# Designing a minibinder against a Halobacteriales thioesterase domain protein

## The starting design and how it sits

The target is a thioesterase domain protein from Halobacteriales, and the binder is a 94-residue miniprotein.

Target sequence: MFPARPGRAMHDVYENTVRFAETDKQGIVFYGNYATYQDETFTAFMEVVGYPYEELKERGWDVHVVNLELSYRKPAEFREQLTNAMRASAIRDTSIEFDYECRNADGDLLVEGTVTHVTVDESGEPTRVPESFRDAIVEFQEEPPEPV

Starting binder: GVEAVRVVLDVNGRVETVDLPVDEDVVERDLRIGDYSVNVRREFVRDDDDRELLVLSVTVRPRNGMEENRRITVDLDEYPDAFDFTVAFRVYDN

Nothing here is measured experimentally; all structures and binding effects are computational predictions.

The binder's sixth strand lies alongside a target strand, with Asn69, Arg71, Thr73 and Asp75 making backbone hydrogen bonds to the target's Val66, Leu68, Leu70 and Tyr72. At one end, the binder's Tyr79 and Phe85 meet the target around Ile28, Tyr31 and Pro75. At the other, its Met66 and Tyr92 lie near the target's Val66 and His64. Each round modifies the incumbent, the best design so far.

## Round 1: Y92H

The binder's loop residue Tyr92 rests against the target's His64, Ser123 and Gly124, hydrogen bonding to the backbone of the last two. If Y92H goes ahead, the incumbent is predicted to be matched as a binder, so it stays. Histidine keeps only the His64 contact, suggesting that those hydrogen bonds contribute little.

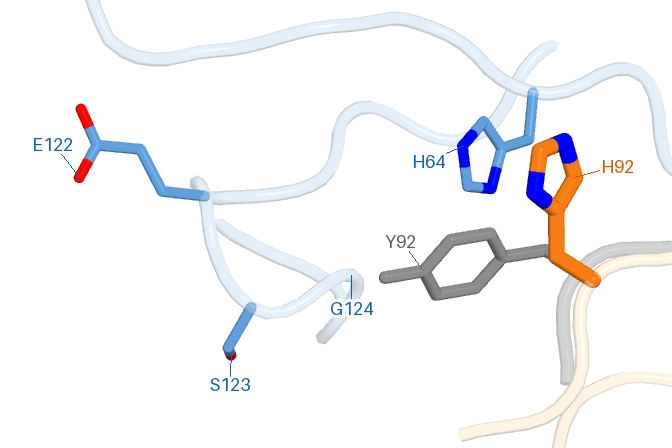
Y92H beside the target's His64, Ser123 and Gly124, with the old side chain gray, the new one orange and target residues blue. These views use one predicted model apiece and draw its polar contacts as dashes; the text goes by what most predictions agree on, which may be fewer bonds.

## Round 2: E68W and I72S

On the binder's sixth strand, Glu68 grazes the target's Val65 and Val66, while Ile72 leans on the target's Tyr72. The variant is predicted to bind about as strongly as the incumbent and is set aside. Tryptophan covers both valines and the target's His64, and serine still reaches Tyr72. Both replacements may be neutral, or their effects may cancel.

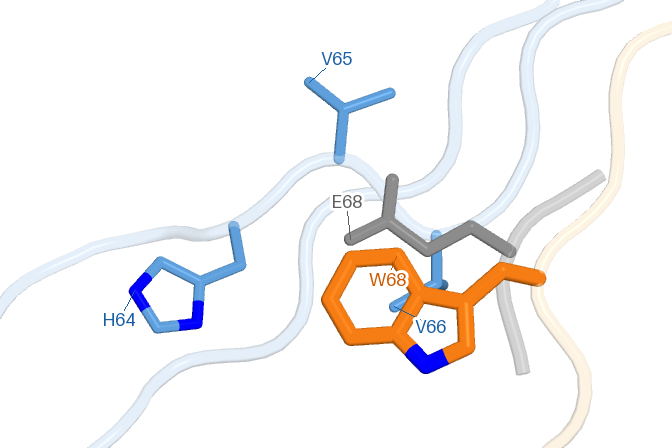
E68W with the target's His64, Val65 and Val66.

## Round 3: Y79N

The binder's loop residue Tyr79 contacts the target's Ile28, Tyr72, Lys74 and Pro75, and hydrogen bonds to the Lys74 backbone. What Y79N does to predicted binding is essentially nothing, and the incumbent remains. Asparagine hydrogen bonds to the target's Tyr31 and Tyr72 backbone, which may compensate for the lost ring.

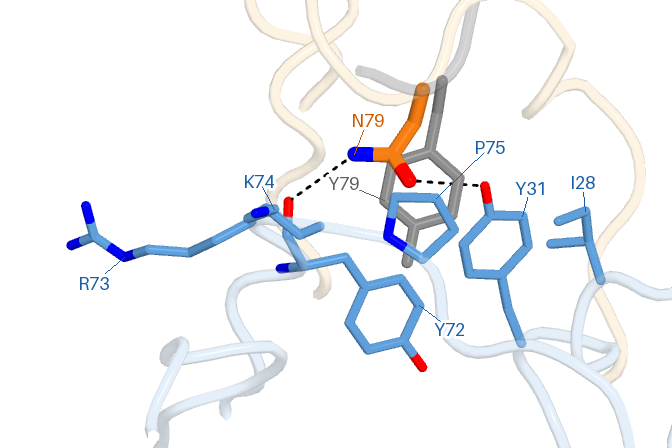
Y79N among the target's Ile28, Tyr31, Tyr72, Lys74 and Pro75.

## Round 4: E68R and N94H

The binder's Glu68 only brushes the target's Val65 and Val66, and its terminal Asn94 hydrogen bonds to the target's Glu125. With both replacements, the incumbent is expected to be matched, and it stays. Arginine lies against Val66, while histidine finds no lasting partner. Reversing the charge at 68 brings no evident gain in this pairing.

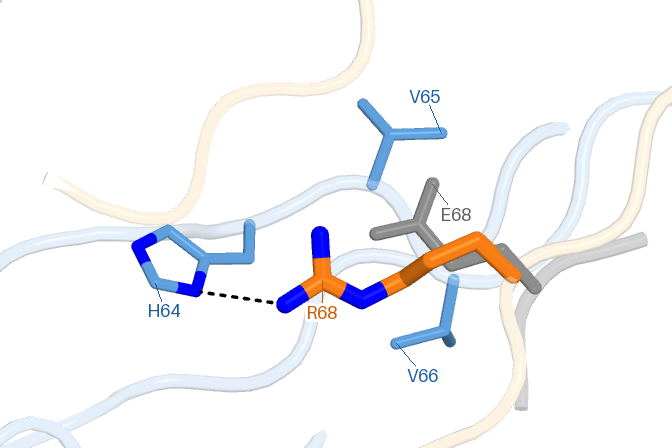
E68R with the target's His64, Val65 and Val66.

## Round 5: N94Y

This replacement again concerns the binder's Asn94, hydrogen bonded to the target's Glu125. The variant's computed binding is about as strong as the incumbent's, so it is not kept. Tyrosine lies against the target's Gly124 and Glu125 and bonds to the Gly124 backbone. Contacts made by a presumably mobile chain end may be worth little.

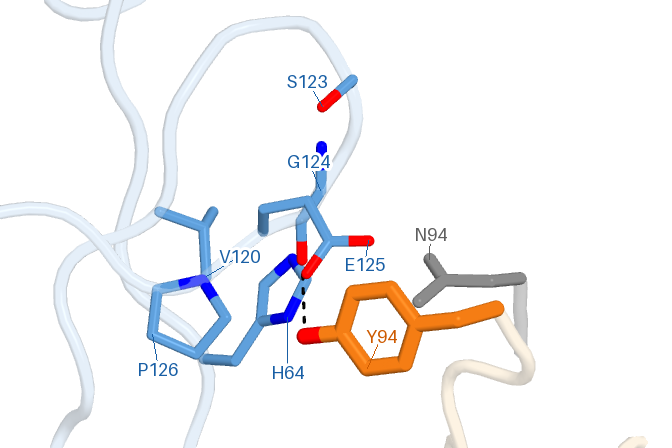
N94Y near the target's Ser123, Gly124, Glu125 and Pro126.

## Round 6: R71N and Y79W

The binder's Arg71 pairs with the target strand and forms a salt bridge to its Glu69. The binder's Tyr79 sits among the target's Ile28, Tyr72, Lys74 and Pro75. Together, the replacements sharply reduce predicted binding and are discarded.

Asn71 preserves the backbone pairing but loses the salt bridge. Trp79 adds contact with the target's Tyr31 but loses the hydrogen bond to Lys74. Tryptophan may be too bulky, or asparagine, a poor strand former, may loosen the strand; this round cannot separate the two.

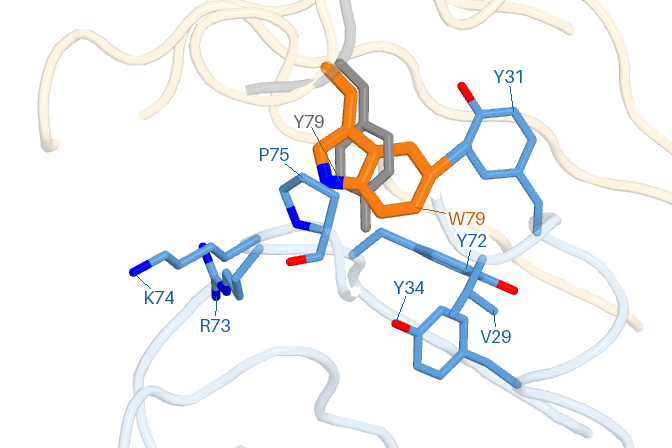
Y79W among the target's Tyr31, Tyr72, Lys74 and Pro75.

## Round 7: N94K

Lysine now replaces the binder's Asn94, the partner of the target's Glu125. If N94K goes ahead, the incumbent is again predicted to be matched, so nothing changes. Lysine forms no salt bridge with Glu125 and merely skims the target's Ser123. This terminus appears indifferent to its side chain.

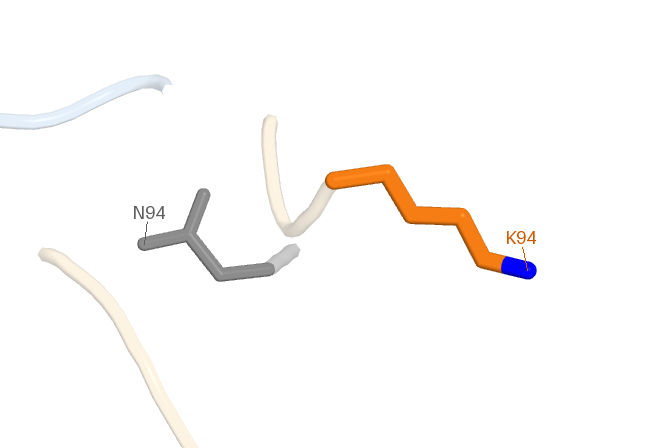
N94K, with the old binder laid onto the new pose and no target residue close enough to be drawn.

## Round 8: F85M

Phe85, on the binder's seventh strand, presses against the target's helical Tyr31 and hydrogen bonds to it through its own backbone. The F85M variant is predicted to bind less strongly than the incumbent and is dropped. Methionine retains both interactions, so the contacts alone do not explain the loss. A rigid aromatic ring may fit the tyrosine better than a flexible chain.

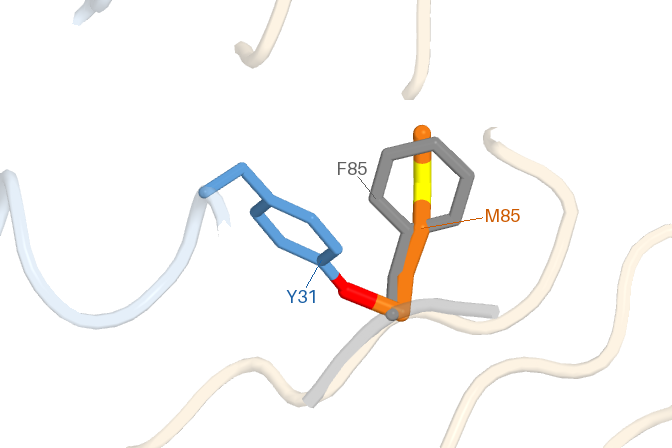
F85M beside the target's Tyr31.

## Round 9: R71K

The binder's Arg71 makes backbone bonds to the target's Leu68 and Leu70, plus the salt bridge to Glu69. R71K does essentially nothing to modelled binding, and arginine stays. Lysine keeps the backbone bonds and still lies against Glu69, without the salt bridge. That bridge therefore looks dispensable, at least when a long, positive side chain remains.

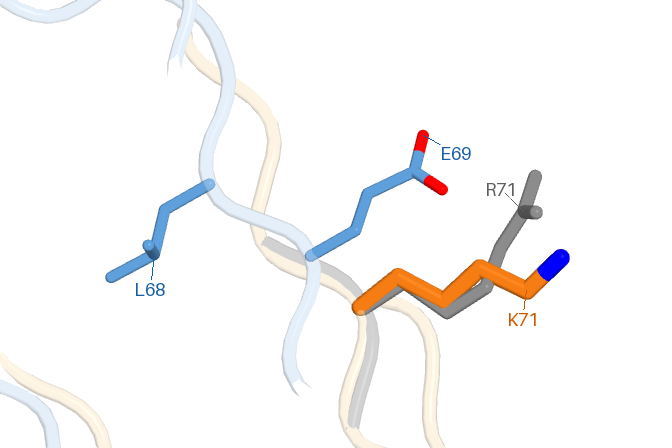
R71K with the target's Leu68 and Glu69.

## Round 10: E68Q and A82R

The binder's Glu68 lightly touches the target's Val65 and Val66, and its loop residue Ala82 has no steady partner. With these replacements, the incumbent is predicted to be outperformed, and the variant takes its place.

Gln68 touches the same valines just as lightly, and Arg82 grazes the target's Gln26. Nearby, the binder's Pro80 now meets the target's Gln26 and Ile28, and its Phe83 meets Tyr31. The loop may be seated better, and the acidic binder's reduced negative charge may suit this acidic target. Neither replacement can take sole credit.

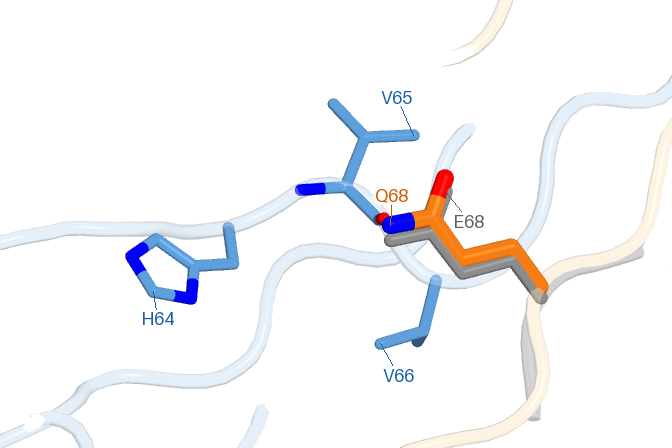
E68Q with the target's His64, Val65 and Val66.

## Round 11: Y79N

In the new incumbent, the binder's Tyr79 contacts the target's Ile28, Tyr31, Tyr72, Lys74 and Pro75, and bonds to the Lys74 backbone. The Y79N variant is predicted to bind more strongly and becomes the incumbent.

Asparagine itself makes only glancing contacts, and the binder's Pro80 and Phe83 lose theirs. However, its Arg82 now settles against the target's Asp24, Ile28 and Tyr31, and its Gln68 bonds to the target's Val65 backbone. Removing the ring plausibly makes room for arginine, which would explain why the same replacement is neutral in round 3, with alanine at 82.

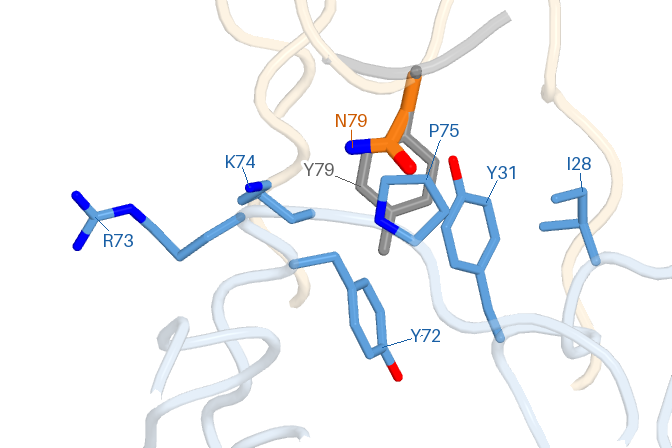
Y79N among the target's Ile28, Tyr31, Tyr72, Lys74 and Pro75.

## Round 12: E78F

The binder's loop residue Glu78 lies against the target's Arg73 and Lys74. E78F leaves computed binding essentially unchanged and is not adopted. Phenylalanine touches the same pair, so a negative charge seems unnecessary despite these basic neighbors.

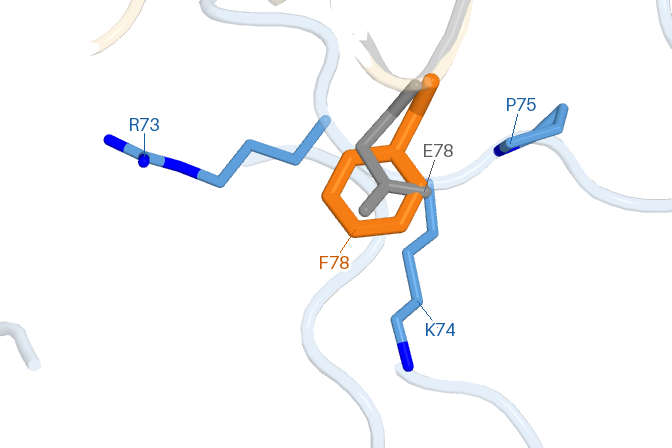
E78F beside the target's Arg73, Lys74 and Pro75.

## Round 13: R82A and Y92R

The binder's Arg82 forms a salt bridge with the target's Asp24, contacts Ile28 and Tyr31, and hydrogen bonds to Tyr31 and the Val29 backbone. The binder's Tyr92 rests on the target's His64. If both replacements go ahead, the incumbent is predicted to be by far the better binder, so it stays.

Ala82 keeps only contact with Tyr31, while Arg92 retains His64 and gains a salt bridge to the target's Asp62. Losing the Arg82 network is the likelier cause, although neither replacement is tested alone.

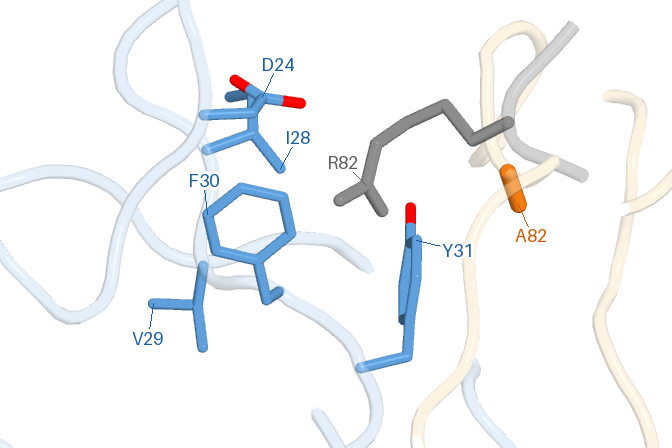
R82A with the target's Asp24, Ile28, Val29 and Tyr31.

## Round 14: R51I and M66L

Arg51, on the binder's fifth strand, sits near the target's like-charged Arg73. The binder's loop residue Met66 contacts the target's Val66 and Val118. The variant is expected to bind about as strongly as the incumbent and is not kept. Isoleucine removes the charge pairing and touches the target's Met1, while leucine keeps both valines and adds Pro126. Any repulsion is probably mild, and either hydrophobic residue seems to serve at 66.

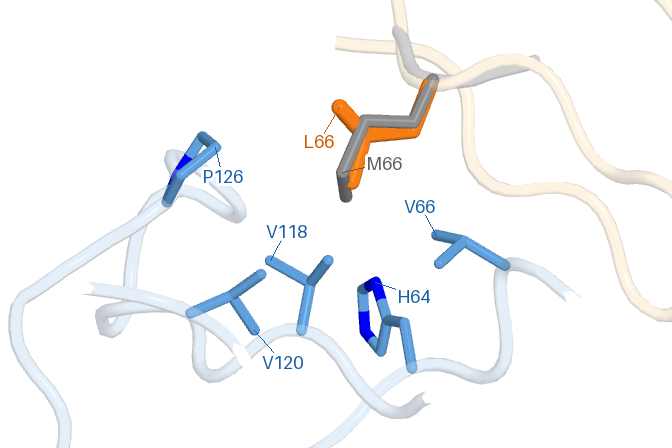
M66L with the target's Val66, Val118 and Pro126.

## Round 15: D75P

Asp75, on the binder's sixth strand, pairs through its backbone with the target's Tyr72 and touches Arg73. D75P greatly reduces predicted binding and is rejected. Proline barely reaches Tyr72, the backbone pairing there disappears, and the binder's Arg82 loses the target's Asp24 and Ile28. Lacking an amide hydrogen and restricting the backbone, proline probably disrupts both the strand and the following loop.

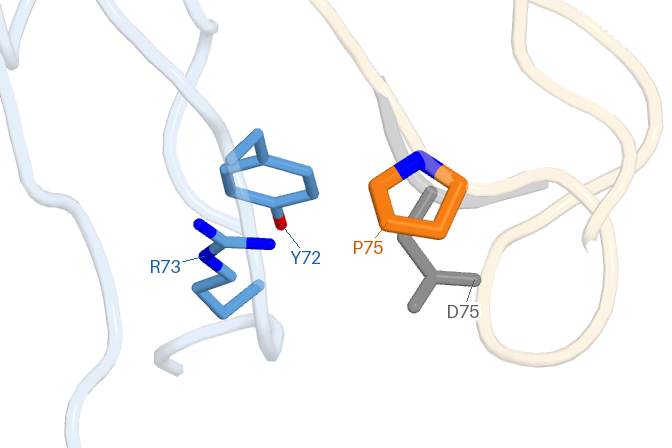
D75P beside the target's Tyr72 and Arg73.

## What this target wants from a binder

The best design carries E68Q, Y79N and A82R. It is predicted to bind far better than the starting design, with a confidently modelled interface.

Final binder: GVEAVRVVLDVNGRVETVDLPVDEDVVERDLRIGDYSVNVRREFVRDDDDRELLVLSVTVRPRNGMEQNRRITVDLDENPDRFDFTVAFRVYDN

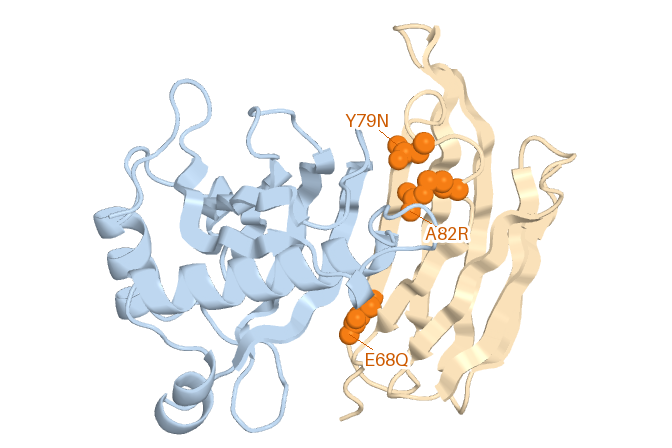
The whole final complex, with the target pale blue, the binder pale orange and side chains that differ from the start as orange spheres.

The predictions favor an unbroken strand pairing between binder positions 69, 71, 73 and 75 and the target's Val66 to Tyr72. They also favor a long, positive arginine at binder position 82, reaching the target's Asp24, Ile28 and Tyr31, accompanied by the small, polar asparagine at 79. Aromatic phenylalanine is preferred to methionine at 85, against the target's Tyr31. Glutamine at 68 belongs to the favored combination, though its own contribution is unresolved.

Binder positions 78 and 94 look tolerant, 66 appears to accept methionine or leucine, 71 arginine or lysine, and 92 tyrosine or histidine. The predictions argue against proline at 75 and against the pairs R71N with Y79W and R82A with Y92R. Extra contacts at the margins bring little predicted gain, and a replacement that is neutral in one design can help once its neighbors change.